The target is a galectin.

Target sequence: MRKLVFALNLTCYPFSYGFVINLGQGTDKLNLHFNPRFSESTIACNSLDGSNWGQEQRADHLCFSPGSEVKFTVTFESDKFKVKLPDGHELTFPNRLGHSHLSYLSVRGGFNTTSFKLKE

Starting nanobody, numbered sequentially along the chain: QVQLQESGGGLVQAGGSLRLSCAASGNLSRSSIMGWYRQAPGKEREFVASIIYNGRAYYADSVKGRFTISRDNAKNTVYLQMNSLKPEDTAVYYCAVLERIRPHDADEKYYWGQGTQVTVSS

Folding the sequences together gives this model.
């Protein structure tokens, strides 16, 4: 079974729009764009293929606030991503692009990273 | 380009109230966040309160229950109602606006006012 698991701890700035976690093959090839948005009280997920964004998938389960320390666990299972939120709720997002090799990770936005742990 | 103009600061006795206002130039987007920071002499600038376009507000623990933030989107104006003021609230209060024009862009644009002095005497 191919599975990529990592955990990320962030300390979010009290005054920020949110943050972005990108996974894919490069800046123009993102299997997952994971974007909690404090400014919109939502979590937006999408994919990027060249210059083409896919259909945005939104979740209303924003269980953390600006200024908080938050922990995420991201699991990649070839056909989908699973993101475990700080309260234990799990979001899923399909691997629309179909690539099974993730060679690019970026984390951007209003936060300080406190730890990163790669498993498997 | 956003310019911010604060008003409403001044001198007040402990236990009193003040209402700060901050008007932003131009129209703010629906993703904009407005808020207030403060800075006392010799201290770092600290977060006071913020409010998103739909009215959801966030407060620092030190002011929760005493201060209320609100915004008027038609006027591009944010307000801070400060009640039960303490000498420890003495600071320069800065209005702040955060704009995010595109949802996929990771960069934020911060705009700051010049500040308004609030002095709380015992």
């Amino acid at each position: 079974m191919r599975k990529l698991v990592f955990a990320l701890n962030l300390t979010c700035y009290p005054f920020s729009y949110g943050f972005v976690i990108n996974l894919g093959q490069g800046t123009d090839k993102l299997n997952l764009h994971f974007n909690p948005r404090f400014s919109e009280s939502t979590i937006a997920c999408n994919s990027l293929d060249g210059s083409n964004w896919g259909q945005e998938q939104r979740a209303d389960h924003l269980c953390f606030s600006p200024g908080s320390e938050v922990k995420f666990t991201v699991t990649f299972e070839s056909d989908k991503f699973k993101v475990k939120l700080p309260d234990g709720h799990e979001l899923t997002f399909p691997n629309r692009l179909g690539h099974s090799h993730l060679s690019y990770l970026s984390v951007r936005g209003g936060f300080n990273t406190t730890s990163f742990k790669l498993k498997e | 380009q956003v310019q911010l103009q604060e008003s409403g600061g001044g001198l007040v006795q402990a236990g009193g109230s003040l209402r700060l206002s901050c008007a932003a130039s131009g129209n703010l987007s629906r993703s904009s966040i407005m808020g207030w920071y403060r800075q006392a002499p010799g201290k770092e600038r600290e977060f006071v309160a913020s409010i998103i376009y739909n009215g959801r507000a966030y407060y620092a623990d030190s002011v929760k229950g005493r201060f209320t933030i609100s915004r008027d989107n038609a006027k591009n104006t944010v307000y801070l109602q400060m009640n039960s003021l303490k000498p420890e609230d003495t600071a320069v209060y800065y209005c702040a606006v955060l704009e995010r024009i595109r949802p996929h862009d990771a960069d934020e644009k911060y705009y700051w006012g010049q500040g308004t002095q609030v002095t709380v005497s015992s």

Effects on binding are estimated from modeled structures and have not been tested by experiment.

Could I52Q and H104Y together boost the binder's affinity for the target?

Prediction: No, they likely reduce it. In the starting design, I52 in CDR2 rests against target S39, while H104 in CDR3 touches target H33 and W53 and hydrogen-bonds to the latter. The variant has no reliable modeled position, so neither substitution can be singled out.

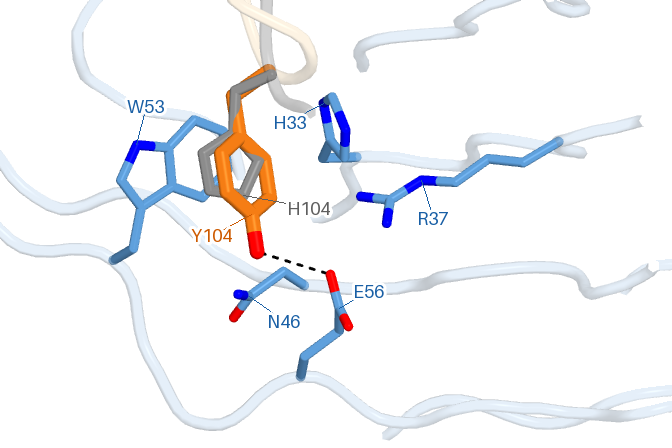
H104Y near target H33, N46, W53 and E56, with the old side chain gray, the new one orange and target residues blue. Each close-up shows one of several predicted models, with close polar atoms joined by dashes; a bond that most other predictions lack is treated as absent in the text.

Is D105Y a gain, a loss, or neutral for binding?

Prediction: Neutral. D105 in CDR3 only grazes target Y17, and the tyrosine only grazes target W53 and R108. Binder R100 loses its hydrogen bond to target N35, at no evident cost. The starting sequence remains the working design.

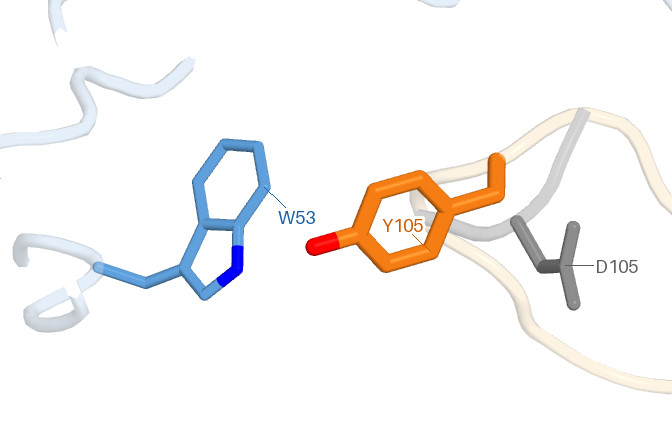
D105Y beside target W53.

Does a variant with I33F, I52H, E108I and Y110N bind better, worse, or the same as the working design?

Prediction: Much worse. The original I33 in CDR1 contacts target F15 and S39, and I52 shares S39. In CDR3, E108 and Y110 hydrogen-bond to the backbone of target Y17 and F15, respectively. No dependable complex emerges, perhaps because so many contacts are disturbed together.

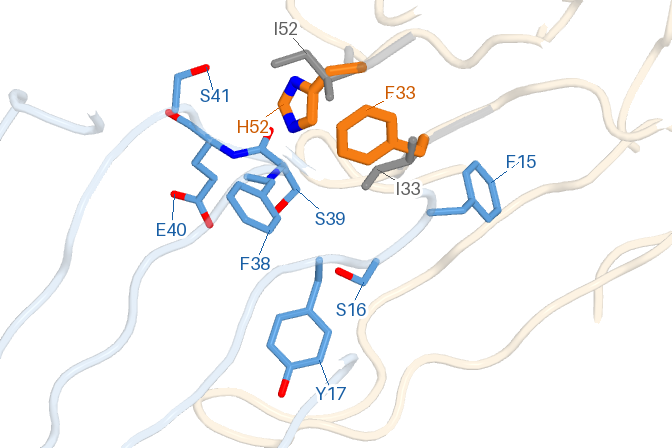
I33F and I52H laid onto the earlier design's pose, near target F15, Y17 and S39.

Do G35D, I52L, V97T and P103S tend to improve or spoil binding?

Prediction: They spoil it badly. Binder G35 and V97 lie at the edge of target F15, and P103 brushes target N35 and R37. A charged aspartate beside a phenyl ring could be costly, but the variant's placement is too uncertain to tell.

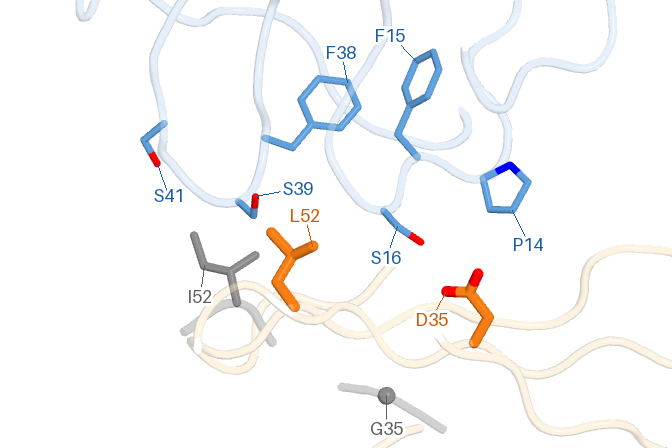
I52L and G35D near target F15 and S39.

What is the verdict on I33A, L98T, P103N and Y110F: tighter, looser, or the same binding?

Prediction: Looser. Binder I33, L98 and Y110 all press on target F15, with L98 also reaching S16 and Y17. Shrinking the first two plausibly removes nonpolar cover from the ring, though the model offers no trustworthy arrangement to check.

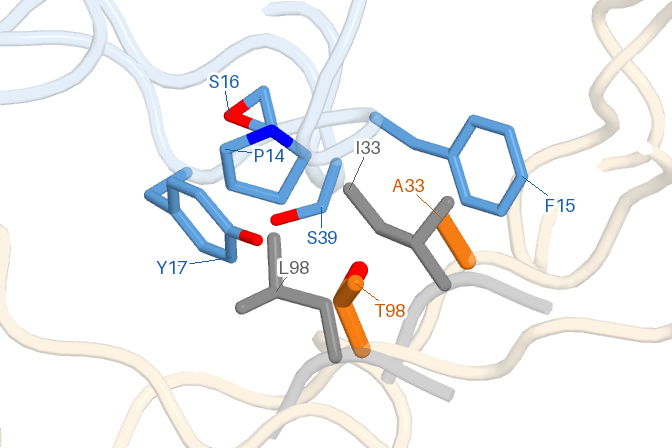
L98T and I33A near target F15, S16, Y17 and S39.

For binding to the target, is R100V an upgrade or a downgrade?

Prediction: An upgrade. R100 in CDR3 lies against target Y17 and hydrogen-bonds to N35, but brings its positive charge close to target R37. Valine keeps the Y17 contact and presumably relieves that repulsion.

Nearby, binder P103 and D105 gain backbone hydrogen bonds to target Y17 and R108, respectively, and binder A106 replaces L98 against Y17. The N35 bond and a salt bridge from binder D107 to target R108 are lost. R100V enters the working design.

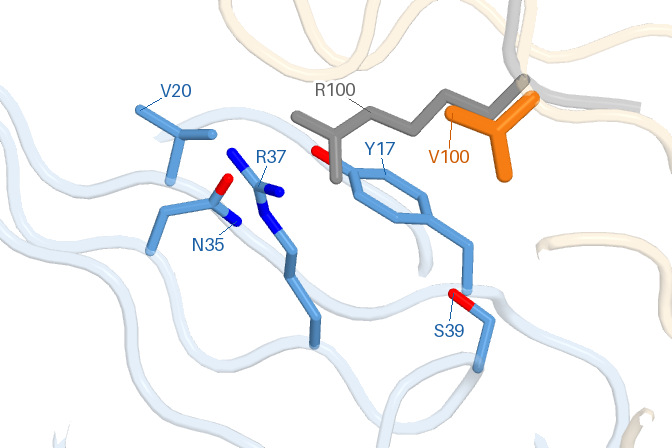
R100V among target Y17, N35 and R37.

Could Y58W with Y110K strengthen binding?

Prediction: Yes, it likely does. Tryptophan in CDR2 offers a broader ring to the same target residues, S65 and P66. Lysine preserves both the contact with target F15 and the bond to its backbone, so position 110 apparently need not be aromatic.

Binder R56 gains a hydrogen bond to target S41 and L98 regains target Y17, while D105 loses its backbone bond. Both substitutions are carried forward, their separate contributions unknown.

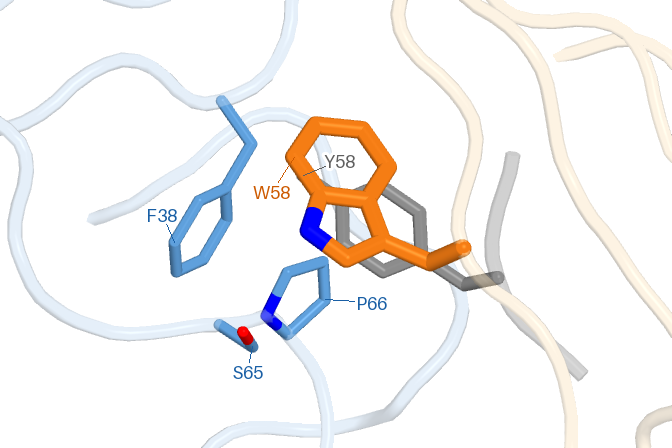
Y58W beside target S65 and P66.

Should A96V with D105Y be labelled a gain, a loss, or neutral?

Prediction: Neutral. Valine at CDR3 position 96 touches target F15 as alanine does, and binder F47 now meets that ring too. D105, which in the working design forms a salt bridge with target R108, gives way to a tyrosine with only glancing contacts. These effects may cancel or may all be small. Neither substitution is kept.

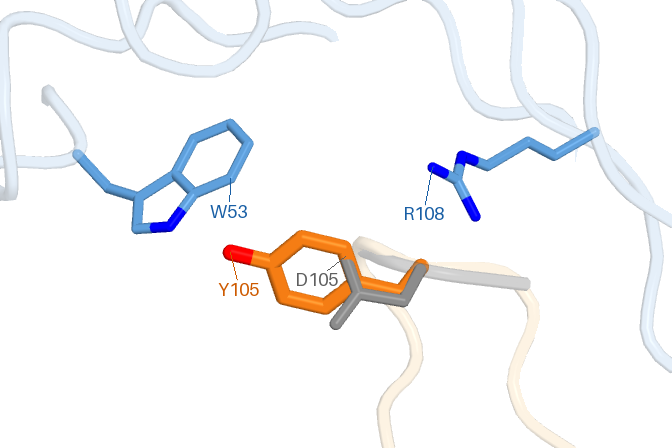
D105Y near target W53 and R108.

Is the variant with G35S and N54Y better, worse, or the same for binding?

Prediction: About the same. Serine in CDR1 meets target F15 more fully than glycine, but binder S50 loses that contact and H104 loses its bond to target W53. Position 54 in CDR2 stays peripheral, skimming target S39 instead of S41. The working design stands.

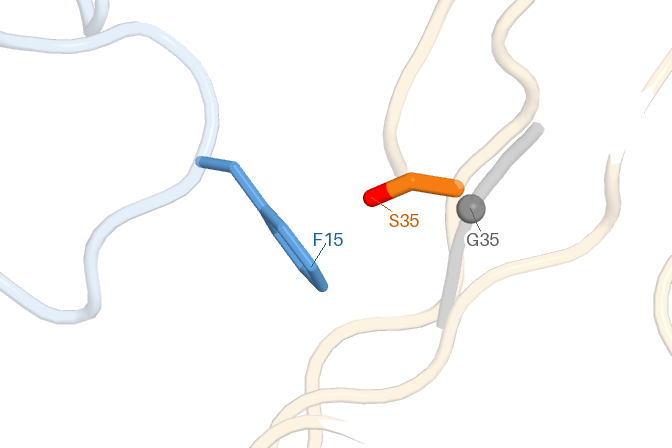
G35S beside target F15.

Would G35R, R56F, D105Y and K110R improve or spoil binding?

Prediction: They spoil it severely. Phenylalanine cannot make binder R56's hydrogen bond to target S41, and an arginine replacing G35 may crowd target F15. Both explanations are tentative, since the variant finds no convincing fit.

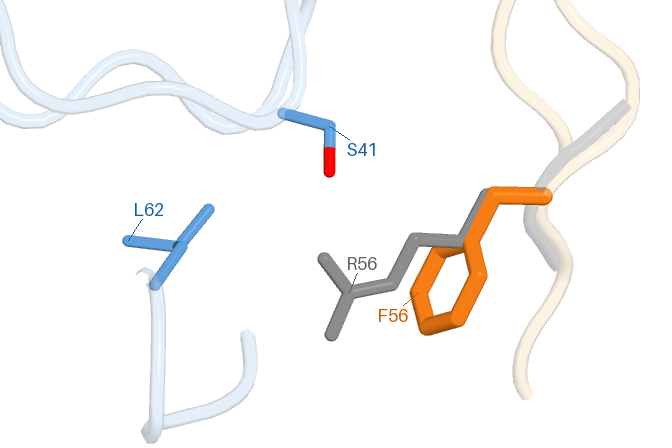
R56F laid onto the earlier design's pose, near target S41 and L62.

Does D105Y alone give the current working design tighter, looser, or the same binding?

Prediction: Much the same. The salt bridge to target R108 is exchanged for tyrosine packing against that arginine, suggesting that the charge pair is dispensable. D105 stays in place.

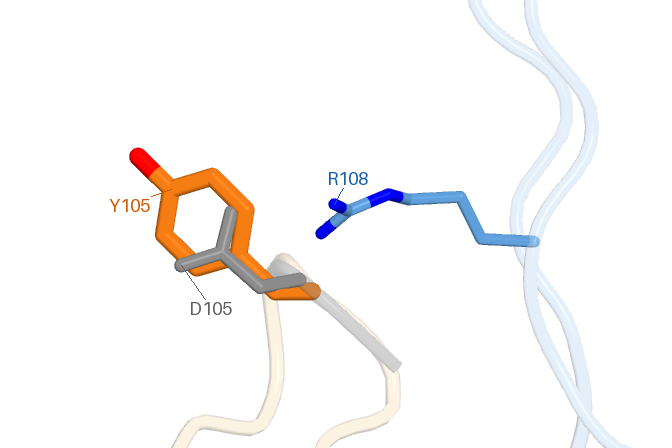
D105Y beside target R108.

Is the combination of W58Y, V100R, R102G and K110Y an upgrade or a downgrade for binding?

Prediction: A large downgrade. This restores the starting sequence apart from position 102, where neither residue steadily touches the target. R100 again sits near the like charge of target R37. Binder D107 recovers its salt bridge, but P103, H104 and position 110 all lose hydrogen bonds. Undoing the earlier gains probably explains much of the drop, and glycine may also loosen CDR3.

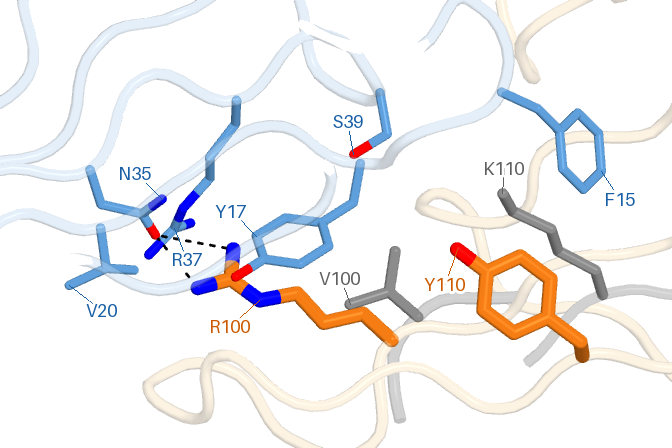
V100R and K110Y near target F15, Y17, N35 and R37.

Could P103M and E108S raise affinity?

Prediction: No, they likely lower it. Methionine keeps proline's contacts with target Y17 and R37 and adds packing on Y17. The shorter serine loses binder E108's hydrogen bond to the Y17 backbone, and K110's bond to target F15 also disappears. Those lost bonds, or the loss of proline's rigidity, could be responsible.

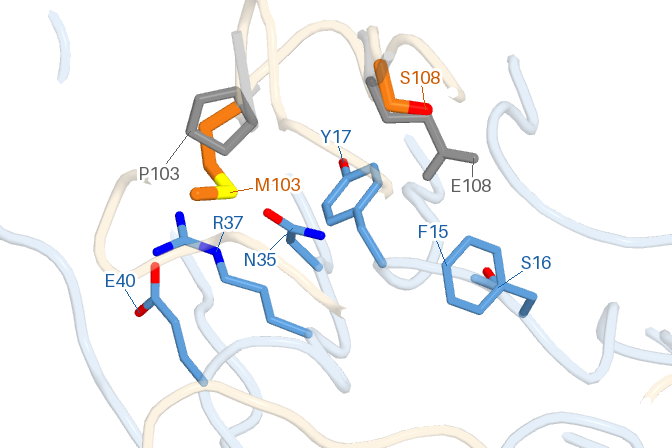
P103M and E108S near target F15, Y17 and R37.

Do S31V, I33F, L98V and K110Y amount to a gain, a loss, or no change in binding?

Prediction: A large loss. F33 spreads beyond isoleucine's contacts to target S16, Y17 and F38, while V98 retreats to F15 alone. Position 31 loses its faint touch on target S39 and E40, and Y110 keeps lysine's contacts.

Binder E108 gains a bond to target S16, but P103 and A106 lose their hold on target Y17. The bulky ring may be displacing CDR3, so its extra contacts need not mean a better fit.

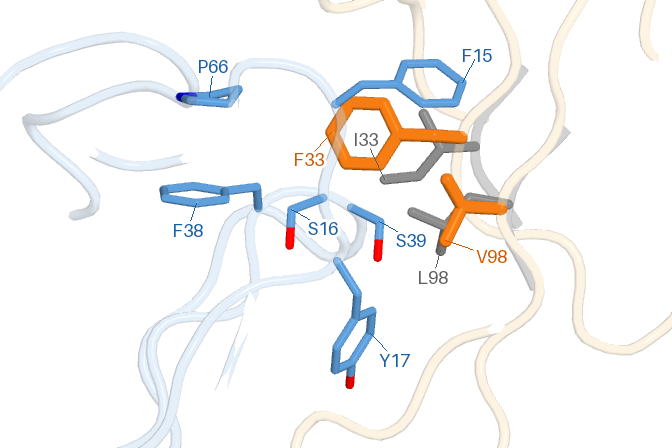
I33F and L98V among target F15, S16, Y17, F38 and S39.

With A96V, E99R, H104Y and D105Y, is binding better, worse, or the same as in the working design?

Prediction: Better. Y104 retains histidine's packing on target H33 and W53 and extends to N46 and E56, hydrogen-bonding to both. Y105 gives up the salt bridge to target R108 and takes over the bond to W53. V96 stays on target F15, joined by binder F47, while position 99 makes no lasting contact either way. Binder R56 loses its bond to target S41, and L98 leaves Y17.

A96V with D105Y was neutral earlier, which points toward H104Y, although E99R or cooperation among the substitutions may contribute. The first design's loss may therefore have come from I52Q or from its different background. All four substitutions join the working design.

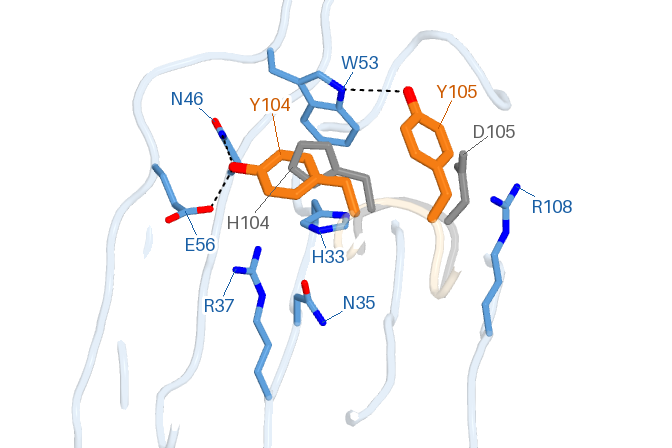
H104Y and D105Y near target H33, N46, W53, E56 and R108.

Do W58F and P103I tend to improve or spoil binding?

Prediction: They tend to spoil it. F58 touches target S65 as well as tryptophan's partner P66. I103 keeps proline's contacts and adds packing on target Y17, yet binder Y105 loses its bond to target W53. A smaller ring or a shifted CDR3 could be the cause, and the contacts do not settle which. Both substitutions are dropped.

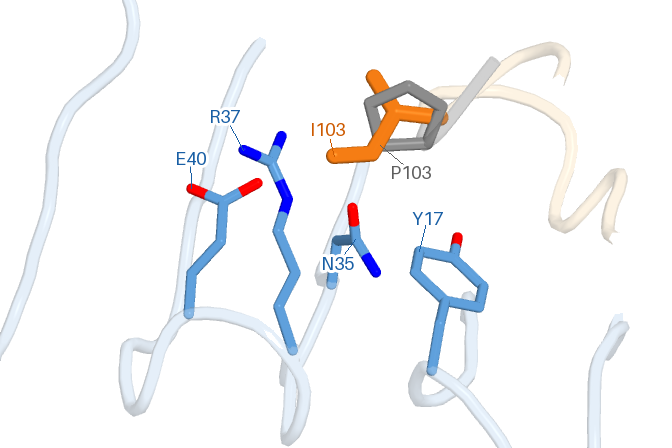
P103I near target Y17, N35, R37 and E40.

The best design overall carries Y58W, A96V, E99R, R100V, H104Y, D105Y and Y110K. Its interface is modeled with confidence, and it is predicted to bind far better than the starting nanobody.

Final sequence: QVQLQESGGGLVQAGGSLRLSCAASGNLSRSSIMGWYRQAPGKEREFVASIIYNGRAWYADSVKGRFTISRDNAKNTVYLQMNSLKPEDTAVYYCVVLRVIRPYYADEKKYWGQGTQVTVSS

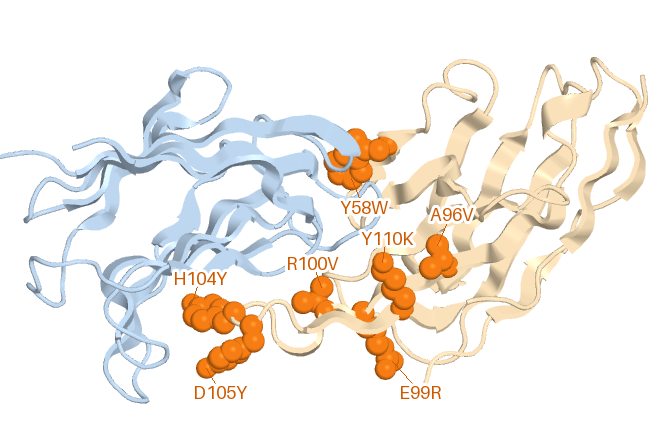
The final complex, with the target pale blue, the binder pale orange and side chains that differ from the start as orange spheres.

The predictions favor a snug, largely nonpolar pocket for target F15, built from binder I33, Y37, F47, S50, V96, L98 and K110. They favor keeping I52 against target S39, a broad aromatic at 58 against P66, and hydrogen bonds from binder E108 and K110 to the target backbone. Near target Y17 and R37, the preference is for a small nonpolar residue at 100 and proline at 103. Tyrosine at 104 appears to suit the aromatic and polar patch of target H33, N46, W53 and E56, while 105 accepts either aspartate or tyrosine.

The best-supported thing to avoid is arginine at binder position 100, beside target R37. Designs with a charge at 35 or replacements for I33, I52, L98, P103 or E108 are also predicted to bind less well, though each of those changes came with others.